# A nanobody against glucosyl-3-phosphoglycerate synthase

A surface that mixes acids, bases and hydrocarbon poses a chemical problem: how can a binder cover the nonpolar parts without burying a charge that has no partner? The surface here belongs to a bacterial glucosyl-3-phosphoglycerate synthase, and the binder is a 119-residue nanobody. Every structure and binding effect described is computed, and none has been measured.

Target sequence: MRKKVSVLIPAYNEAKYIFQTVAAVKKIPEVDEVFVIDDASTDNTSELAKKAGAEVLTLRENHGKGGALNKGIALATGDVIALIDGDVGETASEVRKLIMPVIEGKADMTIARFPKAKKKGGFGLVKGLARNGIKLLTGLEMAAPLSGQRAMTREVIRAIGRFSSGYGVEVGLTIDIARKGYKILEVDVNMTHAETGRDLRGFIHRGKQFMHVSKVLARRLIMR

Starting nanobody: EVQLQESGGGLVQAGGSLRLSCAASGRTSGLVAMGWFRQAPGKEREFVAEIFWNGGITYYADSVKGRFTISRDNAKNTVYLQMNSLKPEDTAVYYCAAIDRSNLDWAYWGQGTQVTVSS

Predicted complex (target, then binder):
Amino acid sequence: MRKKVSVLIPAYNEAKYIFQTVAAVKKIPEVDEVFVIDDASTDNTSELAKKAGAEVLTLRENHGKGGALNKGIALATGDVIALIDGDVGETASEVRKLIMPVIEGKADMTIARFPKAKKKGGFGLVKGLARNGIKLLTGLEMAAPLSGQRAMTREVIRAIGRFSSGYGVEVGLTIDIARKGYKILEVDVNMTHAETGRDLRGFIHRGKQFMHVSKVLARRLIMR
Amino acid sequence: EVQLQESGGGLVQAGGSLRLSCAASGRTSGLVAMGWFRQAPGKEREFVAEIFWNGGITYYADSVKGRFTISRDNAKNTVYLQMNSLKPEDTAVYYCAAIDRSNLDWAYWGQGTQVTVSS
Repeated sequence: MRKKVSVLIPAYNEAKYIFQTVAAVKKIPEVDEVFVIDDASTDNTSELAKKAGAEVLTLRENHGKGGALNKGIALATGDVIALIDGDVGETASEVRKLIMPVIEGKADMTIARFPKAKKKGGFGLVKGLARNGIKLLTGLEMAAPLSGQRAMTREVIRAIGRFSSGYGVEVGLTIDIARKGYKILEVDVNMTHAETGRDLRGFIHRGKQFMHVSKVLARRLIMR
Repeated sequence: EVQLQESGGGLVQAGGSLRLSCAASGRTSGLVAMGWFRQAPGKEREFVAEIFWNGGITYYADSVKGRFTISRDNAKNTVYLQMNSLKPEDTAVYYCAAIDRSNLDWAYWGQGTQVTVSS
């Protein structure tokens, strides 16, 4: 039997990229459903996602990435679930590389590994915290611990239960799945997405993510 | 097209319990989720709980977790909200709502049922 594939795209104020992201995913032959979960955007993200051919759930208030994904999972009917950020644009076609190993049974979950990018003045503290925390709690050495682009089986989804908010989604997911003995594979993909700069707004954003990841690690350290 | 009818509201003392019901009628074959929202006087309508048809998956607002339980009657298009350990701040008009596959939005709403929790 051919496995059904659902792609979930959480989005908040992604009008600039969401059309291209959805359009690229819709062209993938193996993808059966594309859901955009519009997390209470104030721009025309929902309208553009619908125009690109996605099924769109528009939330009345912001629930964060984890909250949006939880609702998308409840709507999805696929045997394989892929997660892609709304700002990936036309490079979202690369999600097929995440989907295929899961369909083929070579992995229970795949995680996108981007090409090694030159440092652009960003801070790697959040990534370092996540990488070291995952290694401490699971023994896994992860190159892309904060990657939001993933594919997994419905069985893995059931094992996760409820997704966390913020960057904790990616970190907590990896820890929980590794601890349950599922096979995780990092897959090289040529994806791009928006990055927060080093200005004041970017600094505040990274601080919030650091705190979110810290909470996720502390919780899992306690609840072993 | 889809009509929602709430029942079960009333007056209850703090610490007490109530069970709200919401029956869906009309063109219900496309429903994918139902839920409860509430609106206290002078406040915005807020999410309380929801249940999705796929897998019976439920979600709750933080303020009601562990006290409220949403459930669905498999033989009917009826959802229930069991409200335990009620507090005065739970006083509100409670609205049933539904999501249809065709527009994936909380497009259908009941008329509301009053819940009043006295101290």

Residues are numbered sequentially along each chain, without an antibody numbering scheme. Each variant is made from, and compared with, the best design so far, called the baseline. The first baseline is the starting nanobody, which has no reliably modelled position on the target.

## The CDR3 and CDR2 loops

Does L104I, in CDR3, give the target a stronger partner than the baseline?

Prediction: No, a weaker one. Isoleucine is as hydrophobic as leucine but branches closer to the backbone. Neither design docks convincingly, so contacts cannot explain the difference.

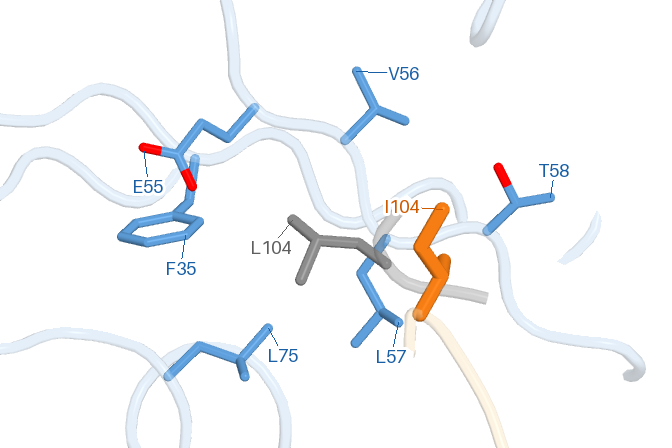
L104I near target Phe35, Glu55, Val56 and Leu75, with the old side chain gray, the new one orange and target residues blue. In every panel, a dashed line is a polar contact in that particular model; the text follows the consensus of the predictions, so the two can differ.

Is binding gained or reduced with E50Y, in CDR2?

Prediction: Reduced. The swap trades a negative charge for a bulky aromatic ring. The nanobody's placement is uncertain before and after, leaving the cause open.

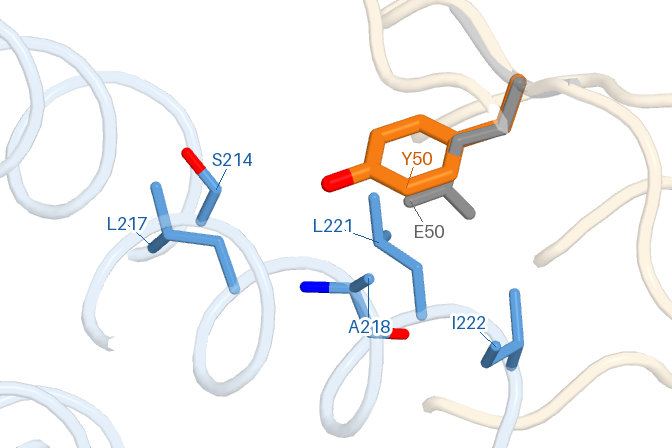
E50Y near target Leu217, Ala218 and Leu221, with the old binder laid onto the new pose.

Does L104V sacrifice binding strength?

Prediction: Yes, some strength is sacrificed. Valine is shorter than leucine and offers less nonpolar surface, but there is no dependable complex in which to trace the loss.

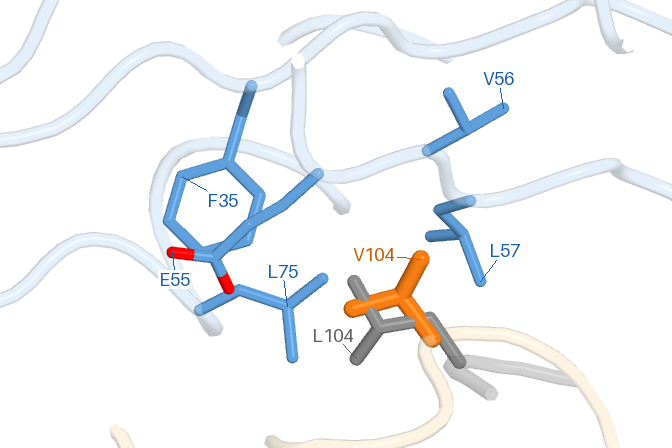
L104V near target Phe35, Val56 and Leu75.

Is the R101L variant, altered in CDR3, predicted to bind more strongly?

Prediction: No, it appears to bind more weakly. Leucine cannot form the salt bridges or hydrogen bonds open to arginine's side chain. With both poses unresolved, no particular lost contact can be blamed.

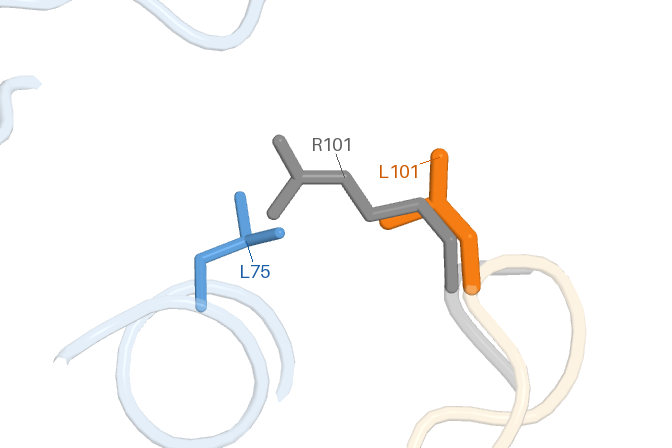
R101L near target Leu75, with the old binder laid onto the new pose.

Do Y59N in CDR2 and R101K in CDR3 together make a stronger partner?

Prediction: No, a weaker one. One swap replaces a ring with a short amide, and the other keeps the positive charge on a smaller head group. The pose stays uncertain, and the two effects cannot be separated.

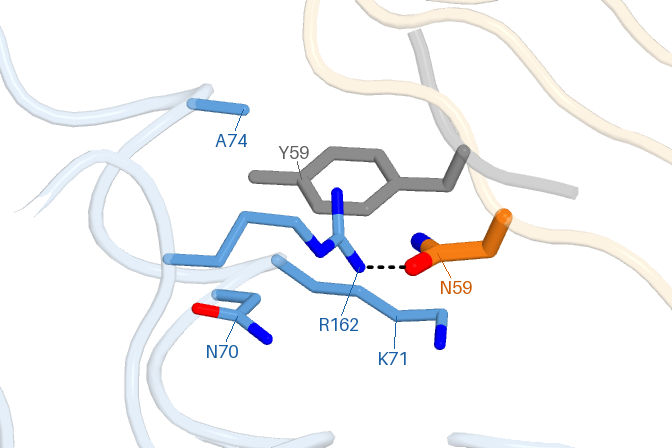
Y59N near target Asn70, Lys71, Ala74 and Arg162.

Is binding gained or reduced with Y59Q?

Prediction: Neither; it is about the same. Where the baseline has no settled pose, this variant places Gln59 lightly against target His63, Lys71 and Arg162. Such glancing contacts apparently add little, and the binder keeps Tyr59.

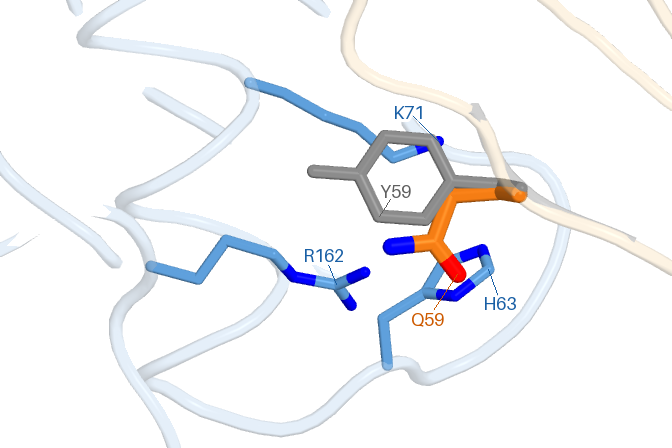
Y59Q near target His63, Lys71 and Arg162, with the old binder laid onto the new pose.

Does F52L, in CDR2, cost binding strength?

Prediction: Yes, strength is lost. The side chain stays hydrophobic but gives up its broad, flat ring. Neither model is secure enough to show why that matters.

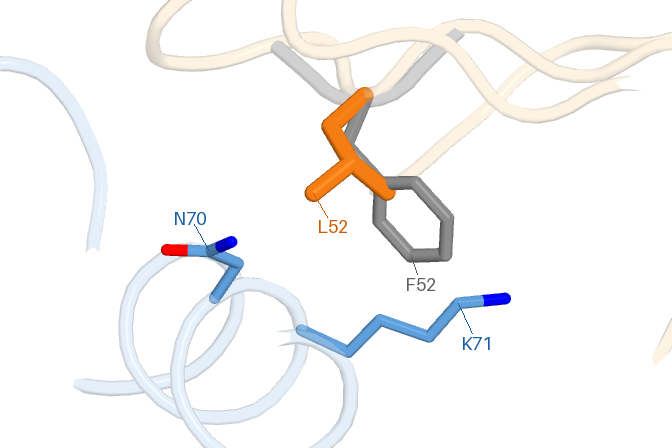
F52L near target Asn70 and Lys71, with the old binder laid onto the new pose.

Is the L104F variant expected to bind more strongly?

Prediction: No, it appears to bind more weakly, again without trustworthy contacts to compare. Leucine outperforms an isomer, a smaller residue and a larger one, which suggests that shape matters here as well as hydrophobicity.

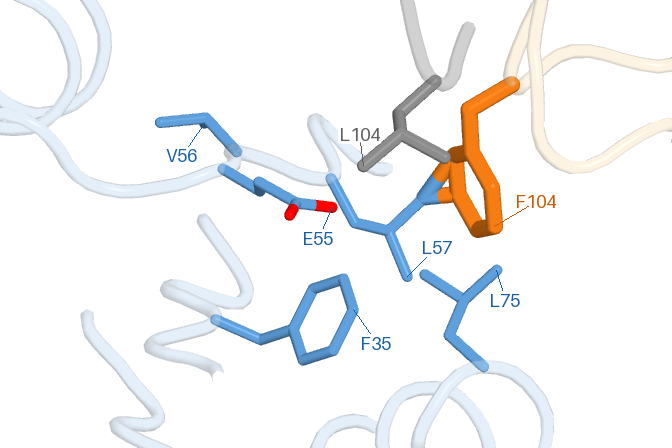
L104F near target Phe35, Val56, Leu57 and Leu75.

Could D105E, in CDR3, give the target a stronger partner?

Prediction: Yes, a stronger partner. The Asp105 design has no settled pose, whereas the variant docks with Glu105 forming a salt bridge to target Lys50. The charge is unchanged, so glutamate's extra methylene probably supplies the reach needed to meet the lysine. This variant becomes the baseline.

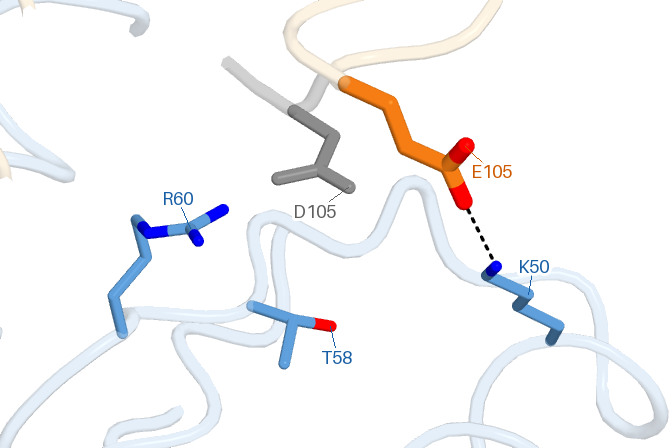
D105E near target Lys50, Thr58 and Arg60.

## The CDR1 and CDR2 loops

Is binding gained or reduced with L31I in CDR1 and I57L in CDR2?

Prediction: Gained, by a large margin. Binder position 31 makes no consistent contact with the target in either form. Binder Ile57 rests against target Ala74, while Leu57 also lies along Asn70 and Lys71 of the same helix.

Moving the branch outward may let the side chain cover more of that helix. However, Ile31 could act indirectly through loop shape, and neither swap is tested alone. Both enter the baseline.

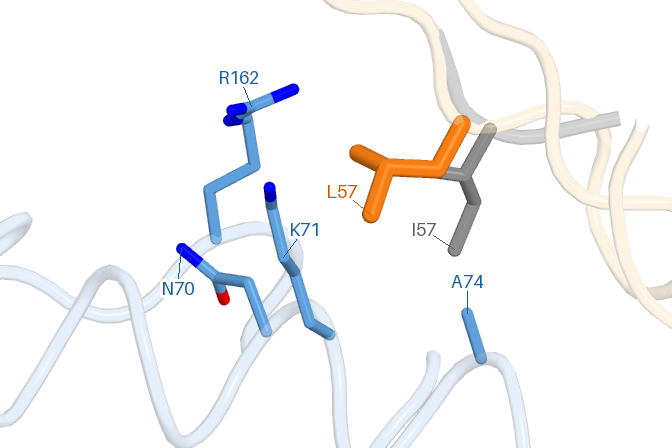
I57L near target Asn70, Lys71, Ala74 and Arg162.

Does A33V, in CDR1, sacrifice binding strength?

Prediction: No, strength improves. Binder Ala33 has no lasting contact with the target, whereas Val33 just grazes target Leu75. So light a touch may not explain the whole gain; the two added methyl groups might also support neighbouring loops. Val33 is carried forward.

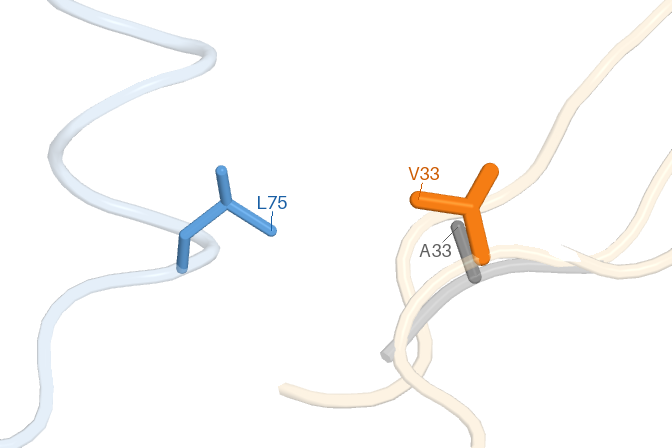
A33V near target Leu75.

Is the E50T variant predicted to bind more strongly?

Prediction: No, it appears to bind far more weakly. In the baseline, binder Glu50 forms salt bridges with target Arg60 and Lys71. With the shorter, neutral threonine, the nanobody no longer docks reliably. The earlier tyrosine also removes the charge, so both results are consistent with a need for an acid here.

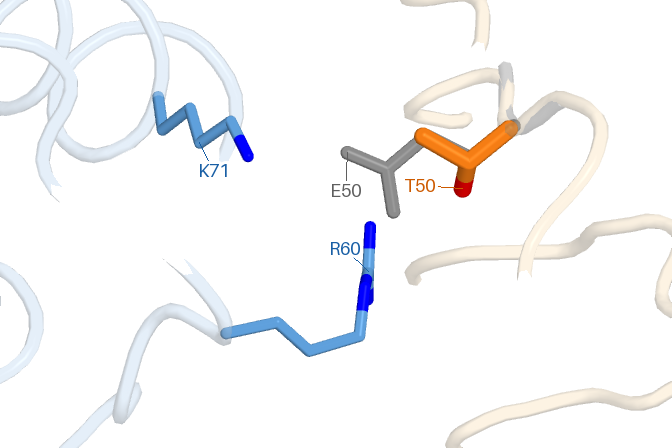
E50T near target Arg60 and Lys71, with the variant laid onto the earlier design's pose.

## CDR3 and the target's strands

Does L104K offer the target a stronger partner?

Prediction: No, a much weaker one. Binder Leu104 nestles against target Phe35, Glu55, Val56 and Leu75, and with lysine the pose becomes uncertain. Despite the nearby glutamate, this patch is mostly nonpolar and probably suits a charged tip poorly. Since the hydrophobic replacements also fare worse, leucine's particular shape seems to count too.

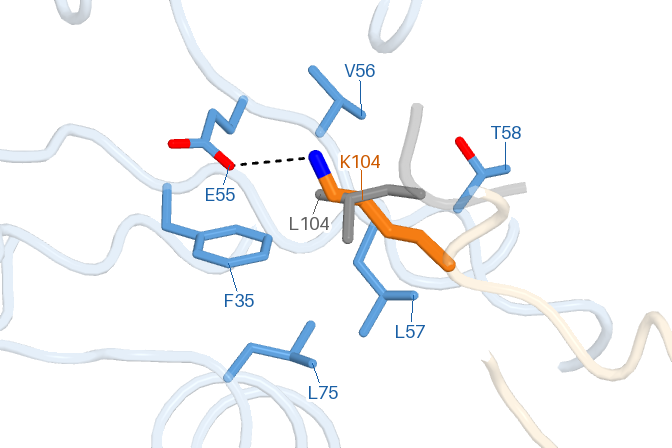
L104K near target Phe35, Glu55, Val56 and Leu75.

Is binding gained or reduced with R101I and L104P together?

Prediction: Greatly reduced. Binder Arg101 forms salt bridges with target Glu33 and Glu55 and lies against Phe35 and Glu55, while Leu104 covers the adjoining patch. The variant has no dependable pose. Isoleucine cannot pair with the acids, and proline shortens the side chain while constraining the backbone. Either swap, or both, could be responsible.

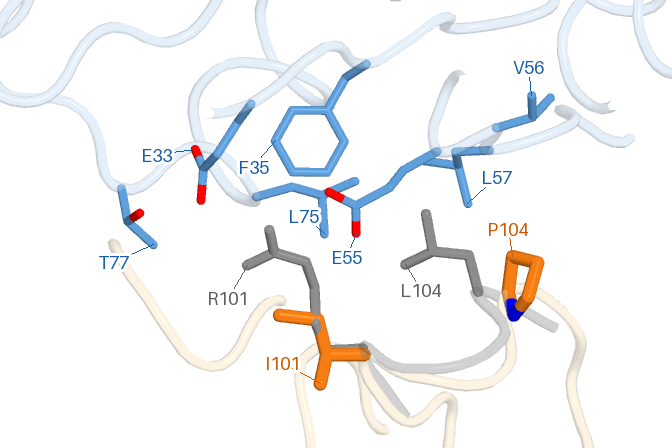
L104P and R101I near target Glu33, Phe35, Glu55 and Leu75, with the variant laid onto the earlier design's pose.

## CDR2 and the target's helix

Does L57Y sacrifice binding strength?

Prediction: Yes, a great deal. In the current baseline, binder Leu57 sits against target Asn70, Lys71 and Arg162. With tyrosine, the model loses its well-defined placement. The rigid ring may be too bulky for a spot that leucine fits, so Leu57 stays.

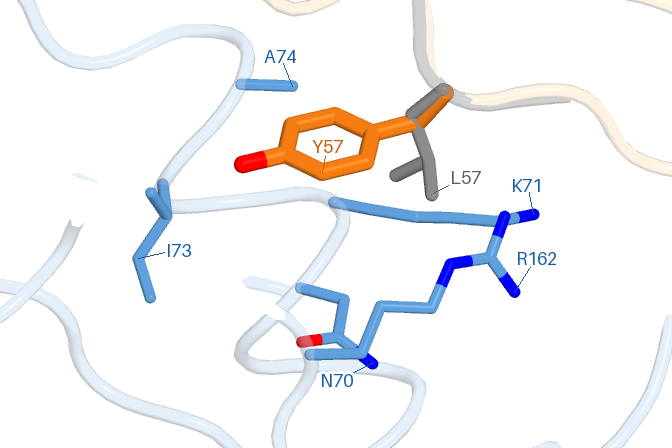
L57Y near target Asn70, Lys71, Ala74 and Arg162, with the variant laid onto the earlier design's pose.

## What this target wants from a binder

The best design carries L31I, A33V, I57L and D105E. It has a confidently modelled interface and is predicted to bind far better than the starting nanobody.

Final nanobody: EVQLQESGGGLVQAGGSLRLSCAASGRTSGIVVMGWFRQAPGKEREFVAEIFWNGGLTYYADSVKGRFTISRDNAKNTVYLQMNSLKPEDTAVYYCAAIDRSNLEWAYWGQGTQVTVSS

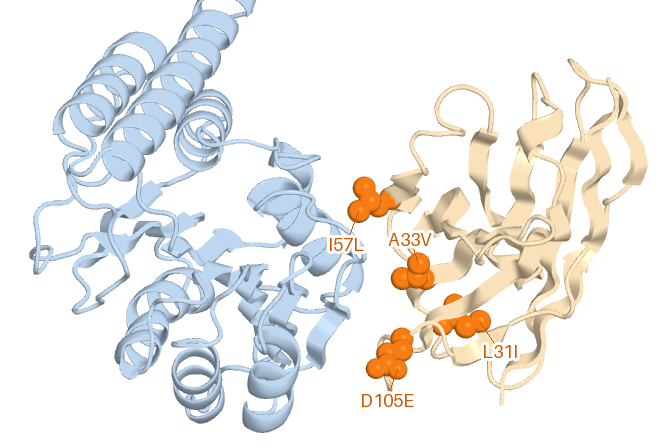
The whole final complex, with the target pale blue, the binder pale orange and side chains that differ from the start as orange spheres.

The predictions favor three charged anchors. Binder Glu50 pairs with target Arg60 and Lys71, binder Arg101 with target Glu33 and Glu55, and binder Glu105 with target Lys50. Length appears to matter along with charge, since aspartate does less well at position 105.

Alongside these, they favor closely fitted nonpolar side chains. Binder Leu104 covers target Phe35, Val56 and Leu75, and binder Phe52 meets target Leu57, Lys71, Ala74 and Leu75. Binder Leu57, introduced together with Ile31, lies along target Asn70, Lys71 and Arg162. Valine is preferred to alanine at binder position 33.

Binder Val32 also contacts target Leu75, and framework Phe47 contacts target Arg60, though neither is varied. Binder Tyr59 rests on target His63 and Lys71; glutamine is comparable there, but is tried only in the starting design.

The modelled results argue against removing the charge at binder position 50 or 101, trading Phe52 for leucine, or putting tyrosine at 57. They also argue against replacing Leu104, even with a close hydrophobic relative.